Design review of a minibinder against an MmcQ/YjbR family protein

The target was an MmcQ/YjbR family DNA-binding protein from Actinomycetota, or possibly one domain of it: MHGKALQATAQKRAEELPATTLYSFEPGWEAARVVDKWFMLVTEVPGRPVVILKSRPDDAQALCEAYTDITPGYHMNKRHWITLSPGDSIDKRLVEELVTESYRLVVANLPKSRRPVDPARFGTG

The starting binder had 69 residues: SELEKKLAKMSIDQLRKPADFFDLLTQMNSTGPKSDTSKDALKARAKAKIYKAKYDLAKKYLDARIAAQ

Here is the predicted structure of the unmutated complex.
Amino acid sequence: MHGKALQATAQKRAEELPATTLYSFEPGWEAARVVDKWFMLVTEVPGRPVVILKSRPDDAQALCEAYTDITPGYHMNKRHWITLSPGDSIDKRLVEELVTESYRLVVANLPKSRRPVDPARFGTG
Amino acid sequence: SELEKKLAKMSIDQLRKPADFFDLLTQMNSTGPKSDTSKDALKARAKAKIYKAKYDLAKKYLDARIAAQ
């Protein structure tokens, strides 16, 4: 999946998620926030566009082992954040699923009265 | 500090971005359970403390500018 397609896919999915706002800090540095908590960073690491998302530690480990284009988070807590890079090991469906999962994990850490959705039910089909 | 000199020159609109950016970096370096004493968790906590201090400084200037309007 090419770099522009990777970031655009992630951004489009994030825009569809309830109570999500996208923020631009500068060209090539955008992030998504649900209520007051961040769940996605869209940025460039040296020479390549990436998407950084929250993941459960066990899932993060398994994803990094299974997918060449998924690595631990850059400049952040490597046990809870993953970096999606352009490449052939990831596709649109996986990117959309991982964005939704990051959102769900962050919503689950909000106080119940502030959750825009039930994180146990949202996105689980 | 160099960060404080930069923030002191910024308008309200200019201050919102670094405040949000430092908040993002604080959150993304927050650890899971406090019982996690792994090397990566300790590094993340140290980074989160640094970014939290930068956030507090940016917020201080932002709040002061808003109050002066």

The site combined strand residues of the target, including Phe25, Trp29, Arg33, Trp38, Lys54 and Trp81, with its loop from His75 to His80. The binder's second helix lay across the aromatic side chains, and the loop after that helix ran alongside the target's loop.

All structures and effects on binding here were computed predictions, not measurements. Each round made two changes to the parent sequence, the best binder up to that point.

Round 1. Put simply, changing phenylalanine 21 to valine and alanine 44 to glutamine was predicted to make the binder stick far less tightly. In the parent, Phe21 had rested against target Phe25 and Trp29, and Ala44 against target Asn77. The variant could not be placed reliably. Valine may have been too small to reach the rings, or glutamine too large for its space.

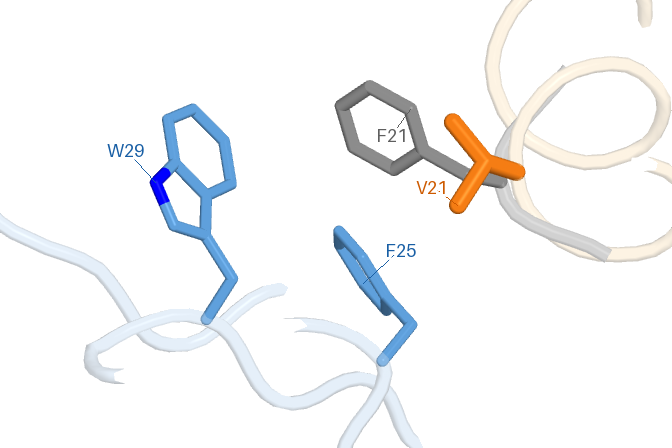
Phenylalanine 21 to valine, with the old side chain gray, the new one orange, and target Phe25 and Trp29 blue. Here and below, any dashes link polar atoms that lie close in one sampled model; some don't hold up in repeat predictions, and the text doesn't count them.

Round 2. The computed effect of threonine 31 to aspartate and arginine 65 to lysine was favorable, and both entered the parent sequence. Thr31 had only grazed target Asn77 and His80. Asp31 formed a salt bridge with target Lys54, lay against His80 and Trp81, and hydrogen-bonded to Trp81 and, through its backbone, Asn77. Binder Met28 lost contact with target Leu41. Position 65 stayed off the interface, so the new charge pair was the likelier cause, though it was not tested alone.

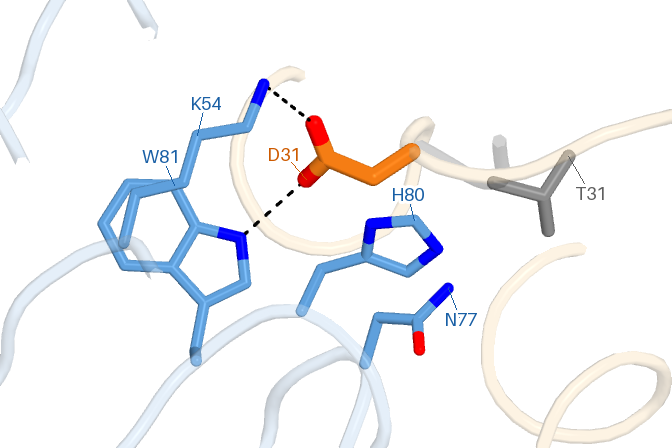
Threonine 31 to aspartate, with target Lys54, Asn77, His80 and Trp81.

Round 3. Our model estimated that serine 11 to threonine and threonine 37 to valine left binding about the same. Neither loop position held a steady target contact before or after, although binder Met28 gained one with target Trp38. The parent sequence was retained.

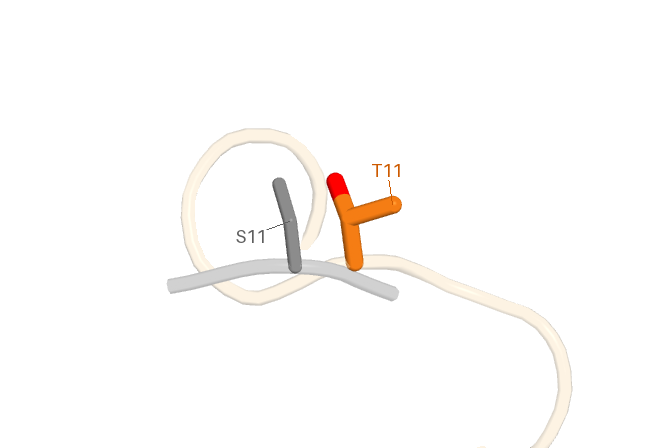
Serine 11 to threonine, with no target residue near enough to draw.

Round 4. Leucine 24 to isoleucine with aspartate 31 to glutamine — predicted call: worse. The binder shifted, and Gln31 met target Lys37 and Trp38 instead of the residues around Lys54. Ile24 kept target Trp38 but traded Phe25 and Leu41 for Tyr23, while binder Asp23 lost its hydrogen bond to target Trp38. Either the missing charge or the differently branched side chain could have prompted the move.

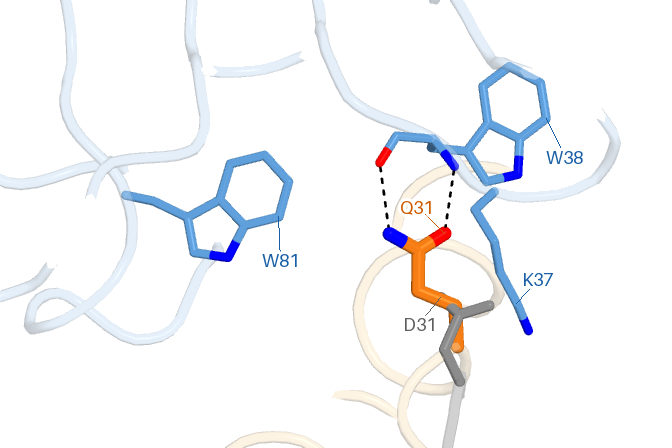
Aspartate 31 to glutamine, with the old binder laid onto the new pose beside target Lys37, Trp38 and Trp81.

Round 5. Changing methionine 28 to tryptophan and serine 38 to leucine was expected to loosen the binder's hold greatly. Met28 had nestled against target Met76 and Trp81, with backbone hydrogen bonds to Asn77 and Trp81, whereas binder Ser38 only brushed target Arg79. No dependable complex emerged, perhaps because a rigid indole could not fit where flexible methionine had.

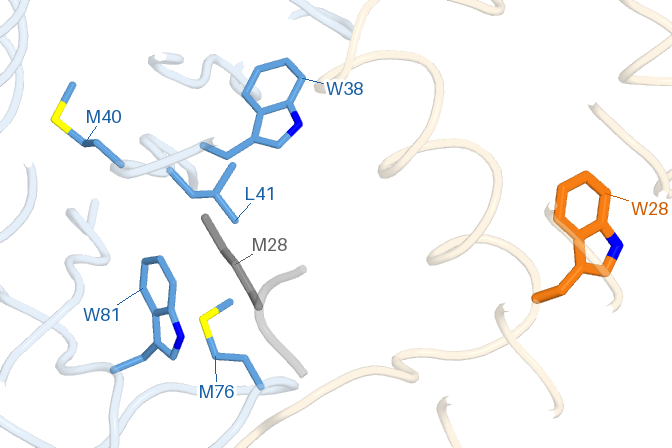
Methionine 28 to tryptophan, laid onto the parent's pose among target Trp38, Met40, Leu41, Met76 and Trp81.

Round 6. The modelled effect of glutamine 14 to lysine and aspartate 31 to threonine was strongly detrimental. Thr31 kept the hydrogen bonds to target Asn77 and Trp81 and still touched Lys54, but a neutral side chain could not form the salt bridge. Binder Gln27 gained a hydrogen bond to the backbone of target Asp36. Position 14 made no steady contact in either form, which pointed toward the lost charge pair.

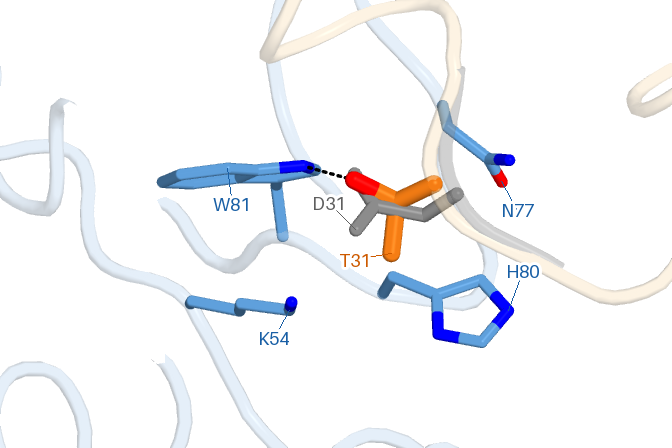
Aspartate 31 to threonine, with target Lys54, Asn77, His80 and Trp81.

Round 7. Our model estimated that aspartate 23 to leucine and lysine 47 to glutamine sharply diminished binding. Asp23 had hydrogen-bonded to target Trp38, while Lys47 had scarcely reached target His75. The variant's position was uncertain, but leucine's inability to form that bond offered a plausible reason.

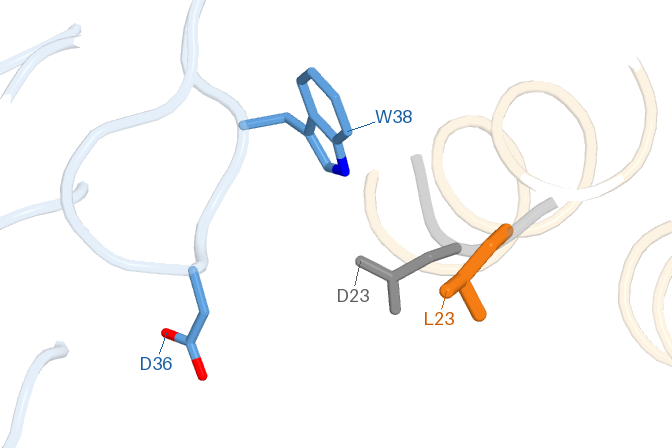
Aspartate 23 to leucine, with target Asp36 and Trp38.

Round 8. Aspartate 23 to glutamine with lysine 47 to tyrosine — computed call: far worse. Gln23 hydrogen-bonded to target Arg33 instead of Trp38, and Tyr47 found no lasting partner. Polarity alone seemed insufficient at position 23, though both rounds that replaced it also removed binder Lys47.

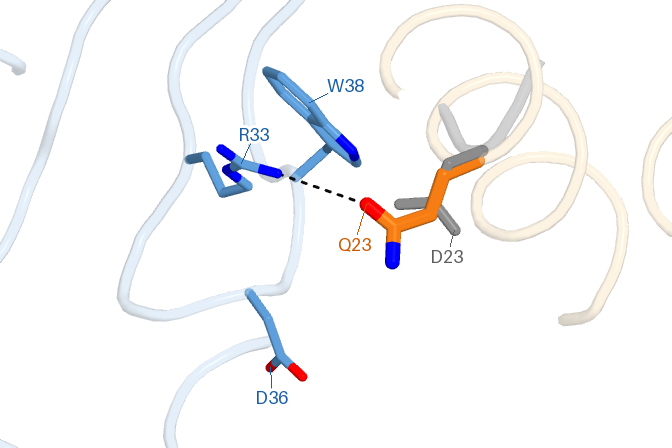
Aspartate 23 to glutamine, with target Arg33, Asp36 and Trp38.

Round 9. Put simply, aspartate 31 to threonine with aspartate 63 to asparagine was predicted to make the binder stick less tightly. Thr31 again preserved the hydrogen bonds but lost the salt bridge to target Lys54, and position 63 stayed off the interface. The contacts did not explain why the penalty was smaller than in round 6.

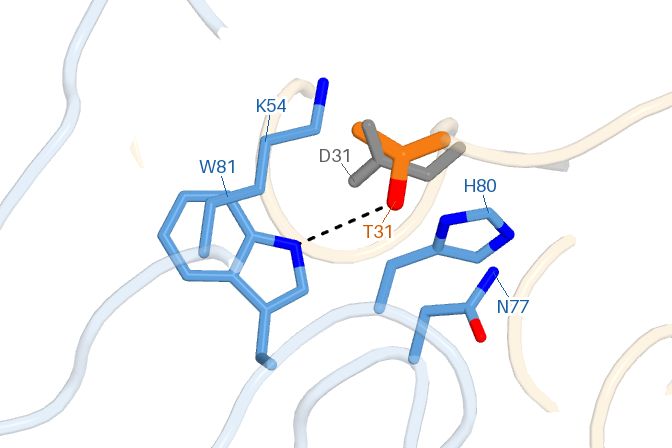
Aspartate 31 to threonine, beside target Lys54, Asn77, His80 and Trp81.

Round 10. The predicted effect of lysine 17 to serine and aspartate 31 to leucine was severely detrimental, with no trustworthy placement of the binder. Serine was probably too short to replace Lys17 against target Phe25, and leucine offered neither a charge for target Lys54 nor a polar side chain for Trp81.

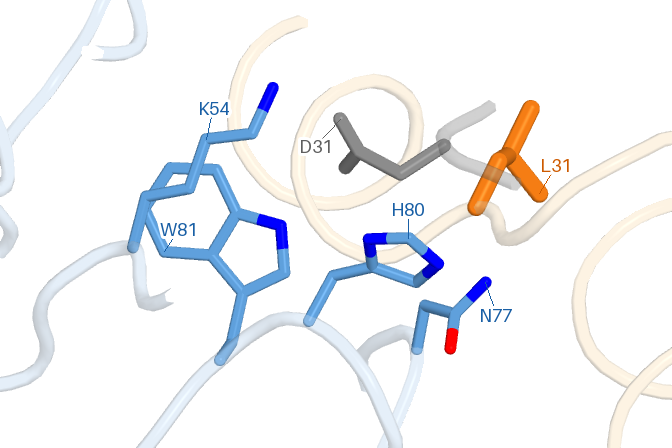
Aspartate 31 to leucine, laid onto the parent's pose near target Lys54, Asn77, His80 and Trp81.

Round 11. Our model estimated that proline 18 to alanine and aspartate 63 to asparagine boosted binding, and both were carried forward. Neither position steadily touched the target, so contacts gave no explanation. Proline tends to disrupt helices, and alanine may have steadied the binder's second helix, but a contribution from Asn63 could not be excluded.

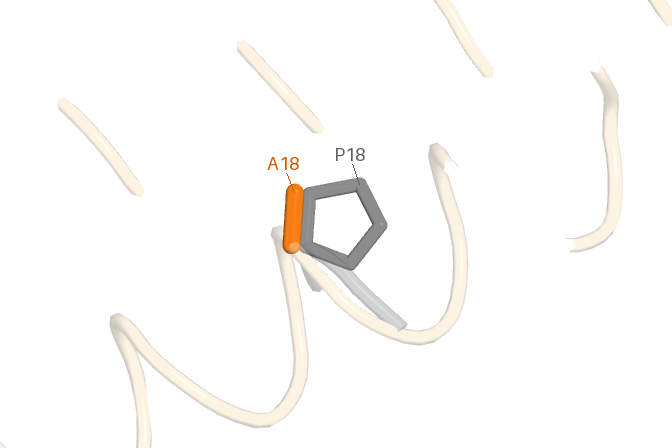
Proline 18 to alanine, with no target residue near enough to draw.

Round 12. Glutamine 27 to asparagine with glycine 32 to asparagine — predicted call: far worse. Gln27 had lain against target Lys37 and Trp38 and hydrogen-bonded to the latter's backbone, while Gly32 had skimmed target His80. The variant found no convincing pose. The shorter amide may have fallen out of reach, or the binder's loop may have needed glycine's flexibility.

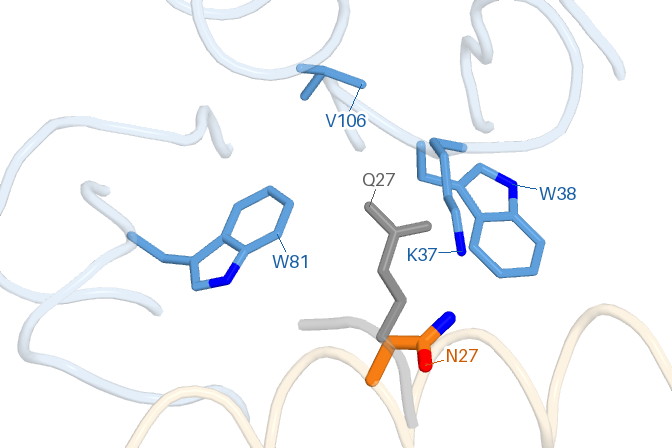
Glutamine 27 to asparagine, with target Lys37, Trp38, Trp81 and Val106.

Round 13. Changing aspartate 20 to tyrosine and aspartate 31 to asparagine made the modelled grip much weaker. Tyr20 lay against target Tyr23, Phe25 and Trp38 but gave up the salt bridge to Arg33. Asn31 kept the hydrogen bonds but lost the bridge to target Lys54. Added aromatic contact apparently could not make up for two missing charge pairs.

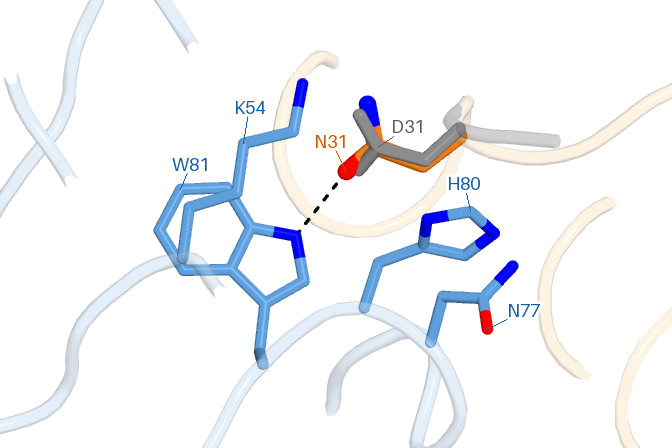
Aspartate 31 to asparagine, with target Lys54, Asn77, His80 and Trp81.

Round 14. The computed effect of lysine 17 to phenylalanine and asparagine 29 to leucine was highly detrimental, and the binding geometry was left unresolved. Asn29 had touched target Met76 and hydrogen-bonded to the backbone of His75 and Asn77, bonds a leucine side chain could not supply. A ring at position 17 might also have fitted poorly against target Phe25.

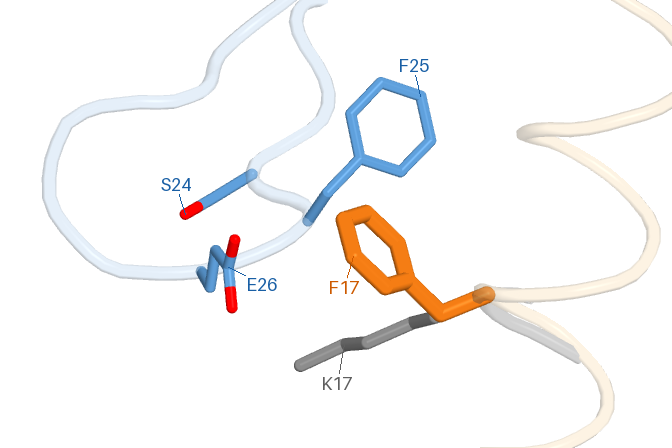
Lysine 17 to phenylalanine, laid onto the parent's pose near target Ser24, Phe25 and Glu26.

Round 15. Our model estimated that leucine 25 to phenylalanine and lysine 43 to glutamate strengthened binding, and both joined the parent sequence. Binder Leu25 had made no steady contact, whereas the larger phenylalanine reached target Trp29. That aromatic packing was a likely contributor. Position 43 remained off the interface, though the effect of its charge reversal was not separated out.

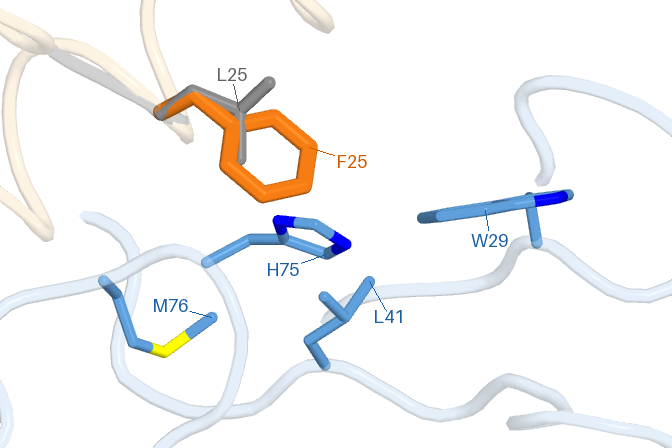
Leucine 25 to phenylalanine, with target Trp29, Leu41, His75 and Met76.

Round 16. Phenylalanine 21 to methionine with aspartate 36 to histidine — computed call: worse. Met21 retained target Phe25 but lost Trp29, and binder His36 made only glancing contact with target Arg79, where aspartate had formed a salt bridge. Either loss could have accounted for the decline.

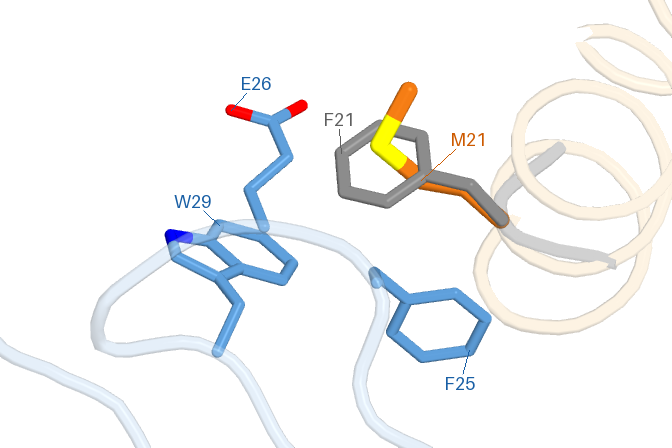
Phenylalanine 21 to methionine, with target Phe25, Glu26 and Trp29.

The best design came from round 15 and carried Ala18, Phe25, Asp31, Glu43, Asn63 and Lys65. It had a confidently modelled interface and was predicted to bind far better than the start: SELEKKLAKMSIDQLRKAADFFDLFTQMNSDGPKSDTSKDALEARAKAKIYKAKYDLAKKYLNAKIAAQ

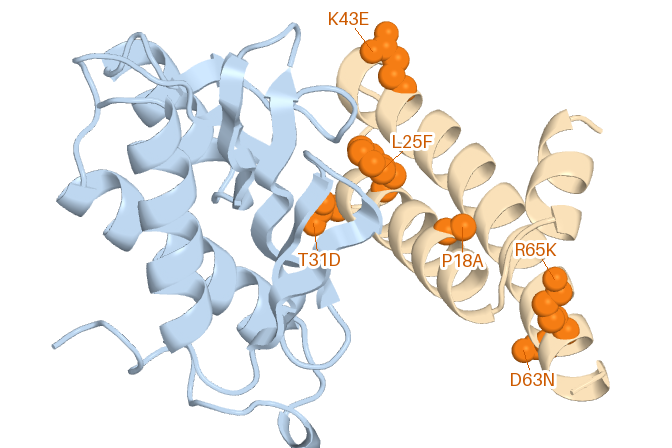
The final complex, with the target pale blue, the binder pale orange, and side chains that differ from the start as orange spheres.

Overall, the predictions favored a hydrophobic helix face bordered by acidic residues. Binder Phe21, Leu24 and Phe25 covered the target's Phe25, Trp29, Trp38 and Leu41, while flexible binder Met28 met target Met76 and Trp81. Binder Asp20, Asp31 and Asp36 paired with target Arg33, Lys54 and Arg79, respectively. Aspartate at position 31 had the most support, since every variant that replaced it fared worse. Hydrogen bonds completed the interface, from binder Asp23 and Gln27 to target Trp38 and from binder Asn29 to the backbone of the target's loop.

The predictions disfavored variants that neutralized those acids, put leucine in place of hydrogen-bonding side chains, shortened Gln27, enlarged Met28 or removed the ring at position 21, and they favored one without proline in the contacting helix. Because changes always came in pairs, each preference for a single position remained an inference.